# Mutating a minibinder against a Knr4/Smi1-like protein

The binder covers a patch of a bacterial Knr4/Smi1-like domain-containing protein where arginine-bearing loops lie beside short stretches of strand and helix. It is an 89-residue helical minibinder that meets this surface with helices 1 and 4.

Target: MQSIKWRKRSTFKEATNSQIEEVEEKLKIKFPTDYREFIKDHNGCSPIDKKVVSFQNSRESINNLLSIGDPTRPIDLLSTLDNVKDRLVDKIIPFATDAGGNLFCFDYRLSSQEPVIVFWDHEIANEDKGSSISYVCDSFTDLMDKLEEQH

Starting binder: MEASRLFREAMRAIQDRRSARDKRRAISRFIAFLRSERLEDLNESIEQLEAVLQHLDDDDDDDDDDDDDVDEELAELIHMLFLMYFSRR

Modelled complex:
Amino acid sequence: MQSIKWRKRSTFKEATNSQIEEVEEKLKIKFPTDYREFIKDHNGCSPIDKKVVSFQNSRESINNLLSIGDPTRPIDLLSTLDNVKDRLVDKIIPFATDAGGNLFCFDYRLSSQEPVIVFWDHEIANEDKGSSISYVCDSFTDLMDKLEEQH
Amino acid sequence: MEASRLFREAMRAIQDRRSARDKRRAISRFIAFLRSERLEDLNESIEQLEAVLQHLDDDDDDDDDDDDDVDEELAELIHMLFLMYFSRR
Repeated sequence: MQSIKWRKRSTFKEATNSQIEEVEEKLKIKFPTDYREFIKDHNGCSPIDKKVVSFQNSRESINNLLSIGDPTRPIDLLSTLDNVKDRLVDKIIPFATDAGGNLFCFDYRLSSQEPVIVFWDHEIANEDKGSSISYVCDSFTDLMDKLEEQH
Repeated sequence: MEASRLFREAMRAIQDRRSARDKRRAISRFIAFLRSERLEDLNESIEQLEAVLQHLDDDDDDDDDDDDDVDEELAELIHMLFLMYFSRR
């Protein structure tokens, strides 16, 4: 099984428990433990090699994890949510970008503590936000296990 | 349509690790499009993108870690502006 290597910028700043808890309080959710522990040491990071996930007859690349609490970043998880909330189904929280302007998200519609992973397609959302969400997998760990190198 | 095409061209230039000249050209076309839309909420972020764009290194040796930092910051700003555009248009 391939390990995924992640690029850290020279300005890398880990996400602290306090910063993560602040986001959770604003959004009234709990991030899953696997993501919470991962994002601390991979805040805003991207895979060094291009990675894709296959789901629902689609293949989508992952670009970067949205940062939490890093003032050196022009965009983070909360600002991304603010930028798209008028086109995003309620209780869908972005955590990563793809290369095409779309988002990987946690879907909290059935649980504030145990979200599944969904994909938000920005082009479909411009027409019908209900149709813009596609199921990807059950957890952040499952997503990481699904990532493949693009050939 | 036009916004999406220019966004993809800018992101592809970064992802393909094209020359500084090619990256500047693709990103400048995206910026020009955004400015032509006259959306005031985007102005500060466009200025940030322009400032980062000035840091592209014209040297053909583009695999330096400092160059990767600039490329990632460009990509983040381009992605942010793209999402903002659809919310403001």

All structures and changes in binding here come from computation, not measurement. Every mutation is in the binder, and each mutant is compared with the parent, the best design so far.

## 1. How does S4Y + E76D + S87D fare?

Prediction: The modelled interaction gets weaker. Tyr4 in helix 1 adds packing, but in helix 4 the shorter Asp76 loses Glu76's salt bridge to target Arg9 and contact with Ile75. Asp87 also sits near the target's like-charged Asp86. Either acid could be responsible.

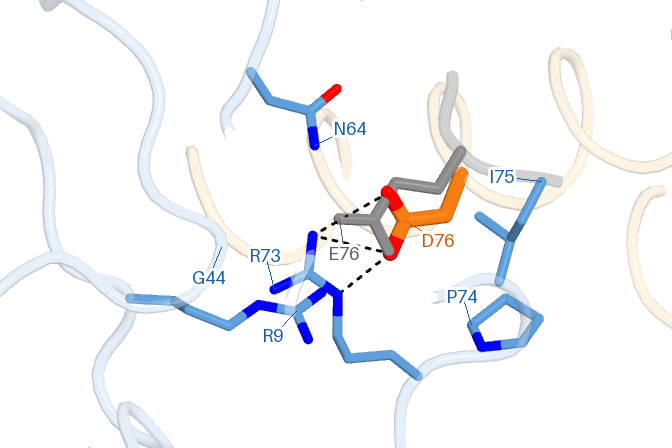
E76D near target Arg9, Arg73 and Pro74, with the old side chain gray, the new one orange and target residues blue. Each close-up shows one of several predicted models, with close polar atoms joined by dashes; the text goes by what most predictions agree on, which may be fewer bonds.

## 2. What does E76H + L77M do?

Prediction: The mutant underperforms in silico. Its placement is uncertain, but histidine lacks the negative charge with which Glu76 pairs with target Arg9 and Arg73. Replacing Leu77, which rests on target Pro74, may also matter.

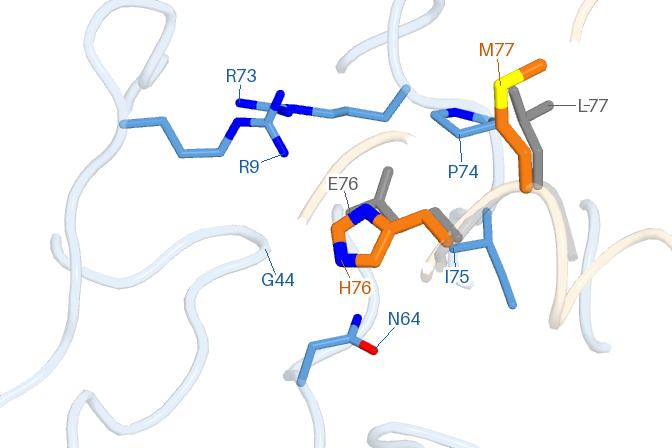
E76H + L77M beside target Arg9, Arg73 and Pro74.

## 3. What follows from F7W + E76Y + S87A?

Prediction: A large predicted loss, with no reliable pose. Tyr76 cannot form Glu76's salt bridges, and tryptophan may be too bulky where Phe7 of helix 1 lies against target Gly100 and Gly101.

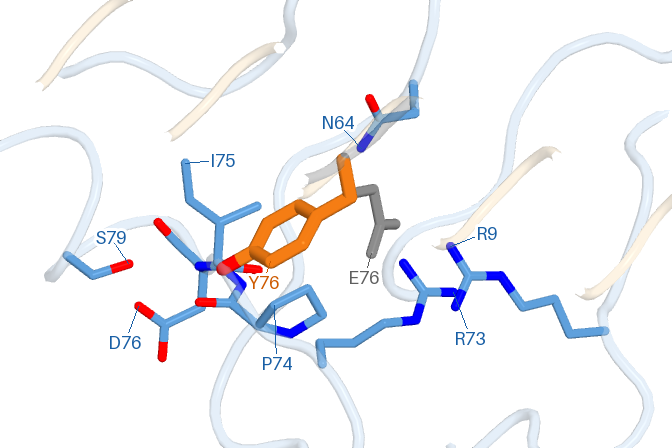
E76Y, laid onto the parent's pose, near target Arg9, Arg73 and Pro74.

## 4. How does D69W + S87W compare?

Prediction: The pair is predicted to be deleterious, and the binding mode is unresolved. In helix 4, Asp69 pairs with target Arg7 and hydrogen-bonds to Ser10, a role tryptophan is unlikely to fill. Ser87 only grazes the target, but added bulk there could contribute.

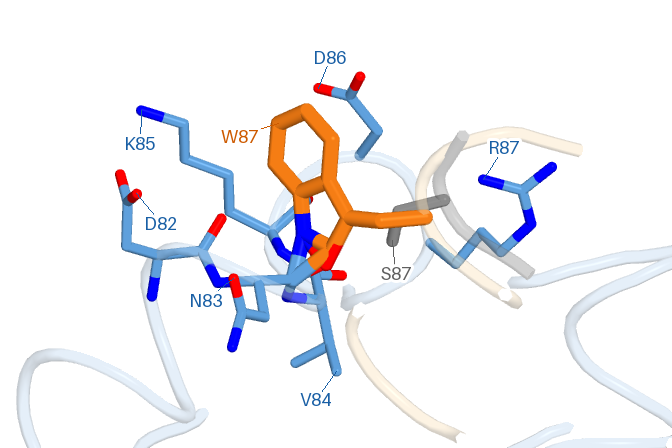
S87W beside target Asn83, Asp86 and Arg87.

## 5. What happens with D68A + H79F?

Prediction: The modelled interaction gets stronger, and both mutations are kept. In helix 4, Phe79 retains histidine's contacts with target Thr97 and Gly101 and reaches Leu103, suggesting that a nonpolar ring suits this spot. The gain comes even though Ala68 and neighbouring Asp69 both lack their former salt bridges to target Arg7.

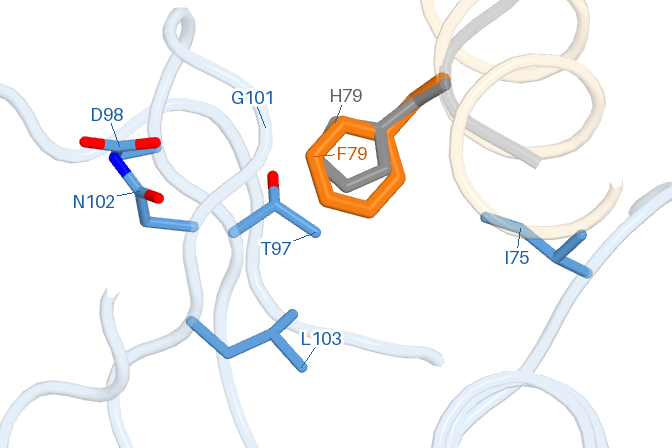
H79F among target Thr97, Gly101 and Leu103.

## 6. What is the effect of F7Y + D41P + L77Y?

Prediction: This mutant outperforms in silico and becomes the parent. Tyr7 still lies on target Gly100 and Gly101, and now hydrogen-bonds to the Ala99 backbone, a plausible benefit of its hydroxyl. Tyr77 packs against target Pro74 as leucine did, while Pro41 in helix 3 makes no lasting contact.

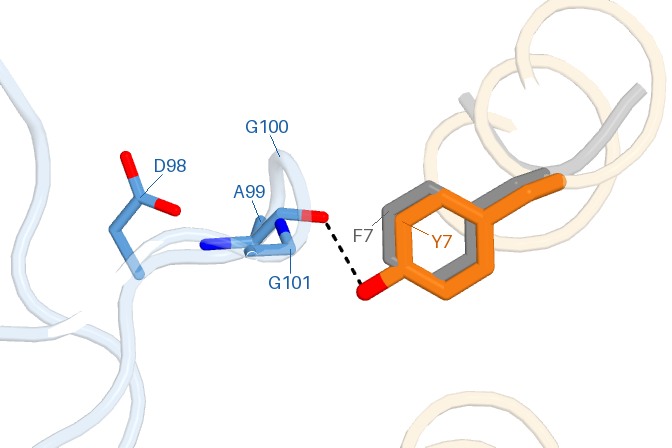
F7Y against target Ala99, Gly100 and Gly101.

## 7. Where does Q15Y + F79R lead?

Prediction: The modelled interaction gets much weaker. Tyr15 in helix 1 gains contacts with target Lys50 and Asn63. Arg79 hydrogen-bonds to target Asn64 but gives up the ring's packing on Ile75, Gly101 and Leu103. A charge in this largely nonpolar site is the likelier cause.

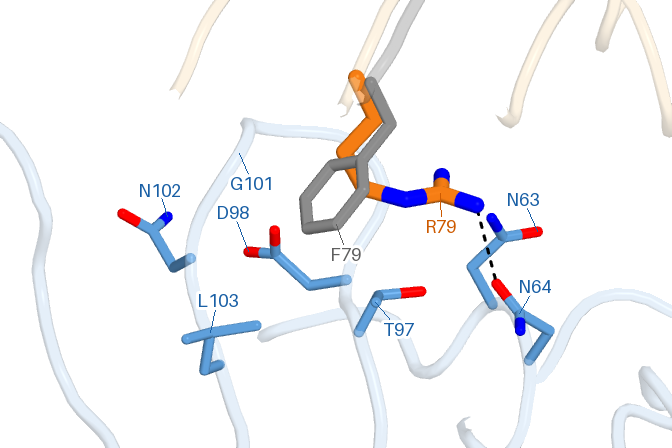
F79R near target Asn64, Thr97 and Leu103.

## 8. How does E76T + Y77K + M84T perform?

Prediction: It underperforms badly in silico and cannot be placed with confidence. Threonine removes Glu76's charge, and Lys77 would bring a positive one near target Arg73, so poorer electrostatics is a reasonable guess. Met84, further along helix 4, only brushes target Asn83.

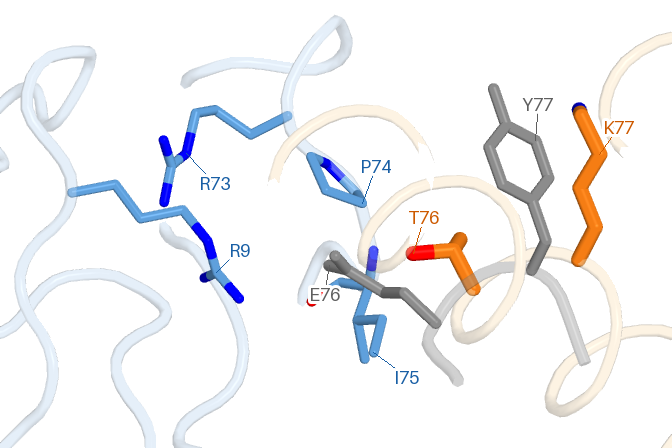
E76T + Y77K beside target Arg9, Arg73 and Pro74.

## 9. What comes of R8I + F79M + F82G?

Prediction: A predicted loss. Ile8 in helix 1 forfeits Arg8's salt bridge to target Glu123. Met79 touches target Asn63 and Thr97 but misses Ile75, Gly101 and Leu103. Gly82 in helix 4 abandons Phe82's packing on target Gly101 and His122. Any of these could contribute.

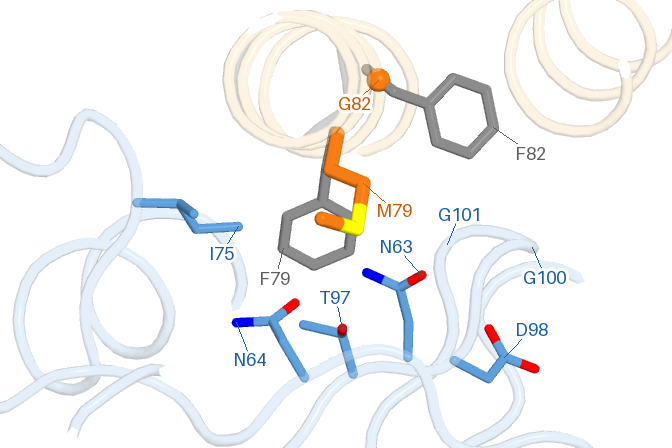
F79M + F82G near target Ile75, Thr97 and Gly101.

## 10. What does E72K + F82R do?

Prediction: The pair is predicted to be strongly deleterious. Reversing the charge at Glu72 in helix 4 removes salt bridges to target Arg7 and Arg9, probably the main cost. Arg82 hydrogen-bonds to target His122 and pairs with Glu123, but binder Arg8 loses that same partner.

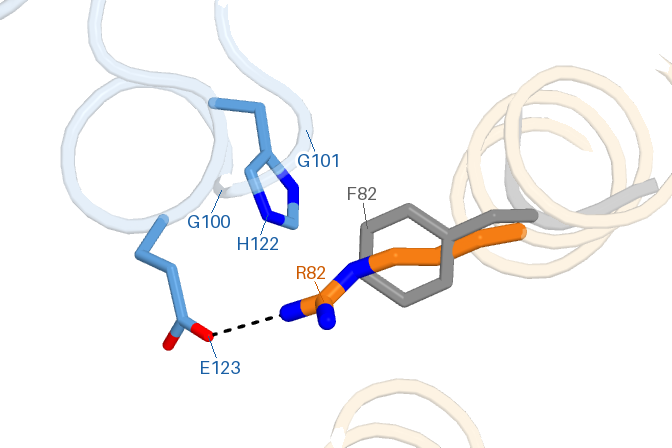
F82R beside target His122 and Glu123.

## 11. How does Q15L + S87K fare?

Prediction: A predicted gain, so both mutations carry forward. The residues replaced scarcely touch the target. Now nonpolar Leu15 packs on target Ala99, while Lys87 reaches target Asp82 for a salt bridge and rests on Asn83. Binder Asp16 also pairs with target Lys50. Either mutation may drive the gain.

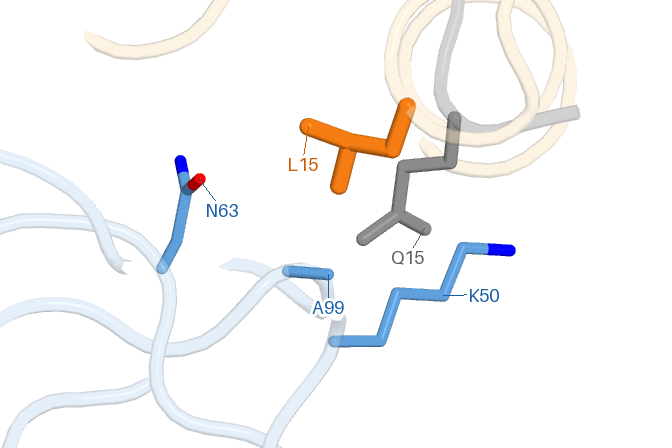
Q15L near target Lys50, Asn63 and Ala99.

## 12. What happens with S45E + M80S?

Prediction: The modelled interaction is essentially unchanged, and the parent stays. Glu45 in helix 3 just grazes target Pro74. In helix 4, Ser80 keeps methionine's contact with target Pro74 but loses Ile75, suggesting that this extra reach matters little.

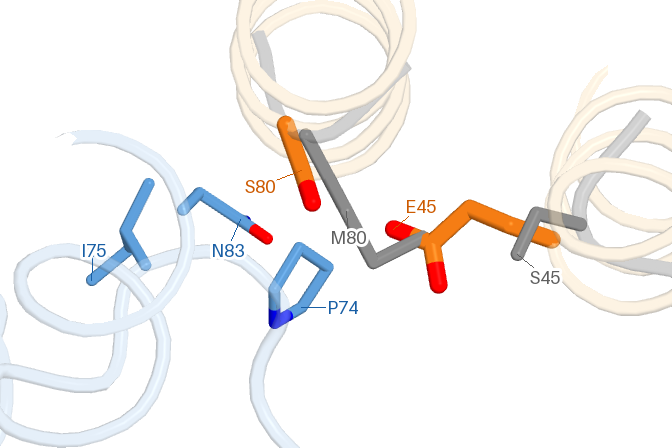
M80S + S45E near target Pro74 and Ile75.

## 13. And with S45E + D65E + M80S?

Prediction: This mutant is predicted to be neutral. It differs from the previous one only at position 65 in helix 4, where neither acid holds a steady target contact, so the extra length appears unimportant.

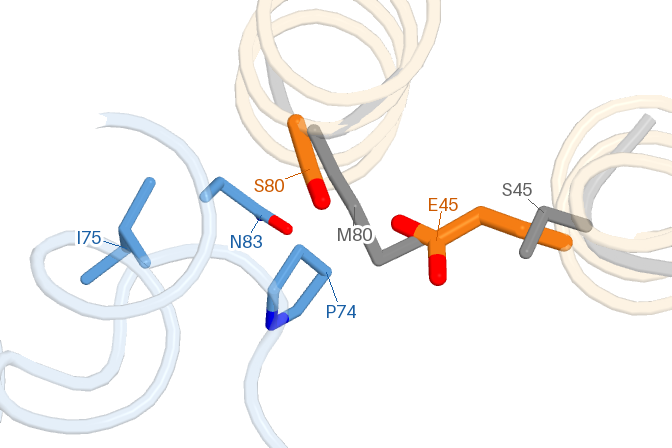
M80S + S45E in this mutant, beside target Pro74, Ile75 and Asn83.

## 14. What follows from E72D + F82N + L83W?

Prediction: No clear predicted gain or loss, and nothing is kept. Asp72 preserves the salt bridges to target Arg7 and Arg9. Asn82 trades ring packing for a hydrogen bond to target His122. Trp83 extends beyond leucine's site at target Val84 to Thr80, Gly101 and Leu103, possibly offsetting losses elsewhere.

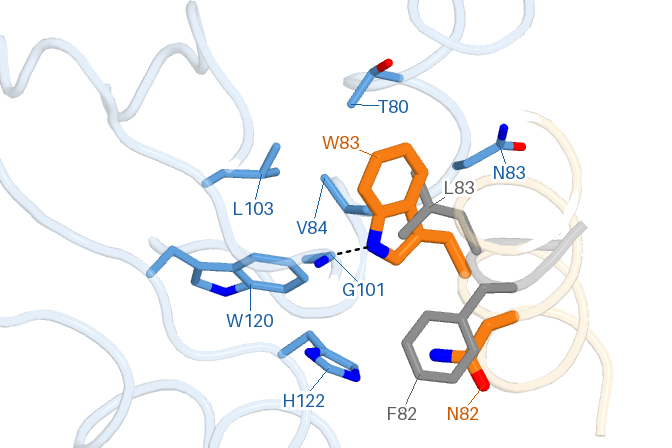
L83W + F82N among target Thr80, Val84, Leu103 and His122.

## 15. How does M80K + M84L compare?

Prediction: It matches the parent in silico without replacing it. Lys80 packs on target Pro74 and Ile75 like methionine, presumably through its hydrocarbon stem. Leu84 remains marginal beside target Asn83.

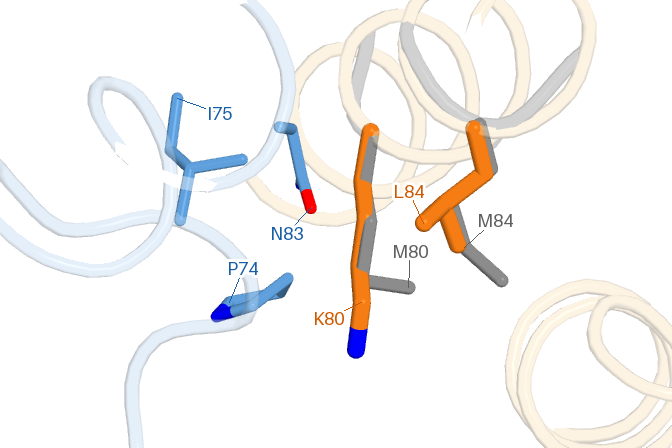
M80K + M84L near target Pro74, Ile75 and Asn83.

## 16. What is the effect of I14V + F82L?

Prediction: Modelled binding holds level, and the parent stands. Position 14 in helix 1 has no persistent target contact before or after. Leu82 loses target Gly101 but still packs on His122, so an aromatic ring seems optional here.

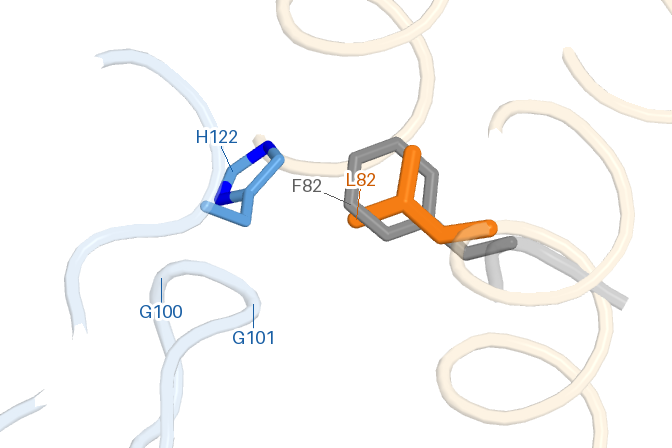
F82L beside target Gly101 and His122.

## 17. Where does F82A + K87S lead?

Prediction: The modelled interaction gets weaker. Ala82 no longer reaches target Gly101 or His122. Ser87 hydrogen-bonds to target Arg87 and the Asn83 backbone, but gives up lysine's salt bridge to Asp82. Both losses may count.

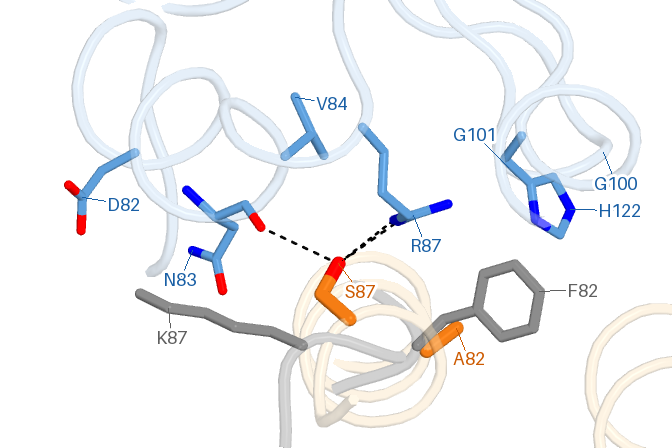
K87S + F82A near target Asp82, Asn83, Arg87 and His122.

## 18. How does D16E + M80S + F86Y perform?

Prediction: The combination is predicted to be neutral and is not adopted. Glu16 drops Asp16's salt bridge to target Lys50, and Ser80 again loses target Ile75. Tyr86 in helix 4 keeps phenylalanine's contact with target Asn126 but leaves Arg87. The contacts do not explain why these losses cost so little.

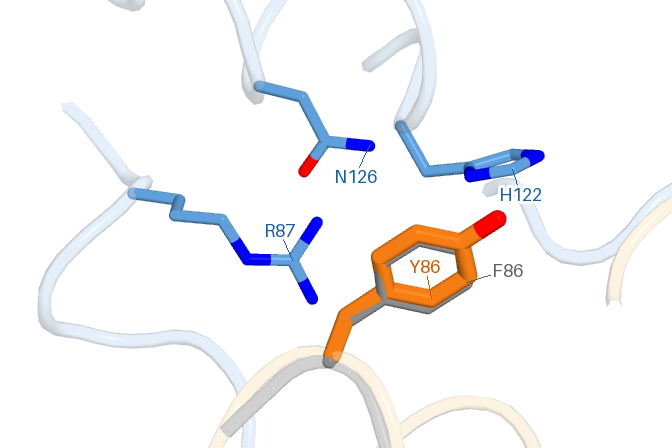
F86Y near target Arg87, His122 and Asn126.

## The resulting design

The best design is mutant 11, carrying F7Y + Q15L + D41P + D68A + L77Y + H79F + S87K. It far outperforms the starting binder in silico, with a confidently modelled interface.

Final binder: MEASRLYREAMRAILDRRSARDKRRAISRFIAFLRSERLEPLNESIEQLEAVLQHLDDDDDDDDDDDADVDEELAEYIFMLFLMYFKRR

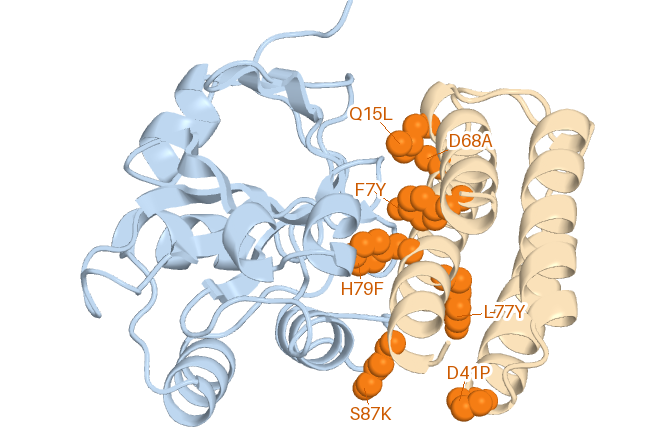
The final complex, with the target pale blue, the binder pale orange and side chains that differ from the start as orange spheres.

## What this target wants from a binder

Since mutations always come in groups, individual preferences are inferences. The predictions favor an acidic stretch of helix 4 facing the target's arginines: Glu76 for Arg9 and Arg73, either acid at 72 for Arg7 and Arg9, and Asp69 for hydrogen bonds to Ser10.

Further along, they favor Phe79 against target Ile75, Thr97, Gly101 and Leu103, and a side chain at 82 that reaches target His122, such as phenylalanine or leucine. Leucine or tryptophan at 83 covers target Val84, and Lys87 complements target Asp82. In helix 1, Tyr7 and Leu15 suit the target loop around Ala99, while Arg8 pairs with target Glu123. Binder positions 80 and 65 appear tolerant of the changes tried.

The predictions argue against replacing Glu76, even with aspartate, and against tryptophan at 69, a positive charge at 72 or 79, and glycine or alanine at 82.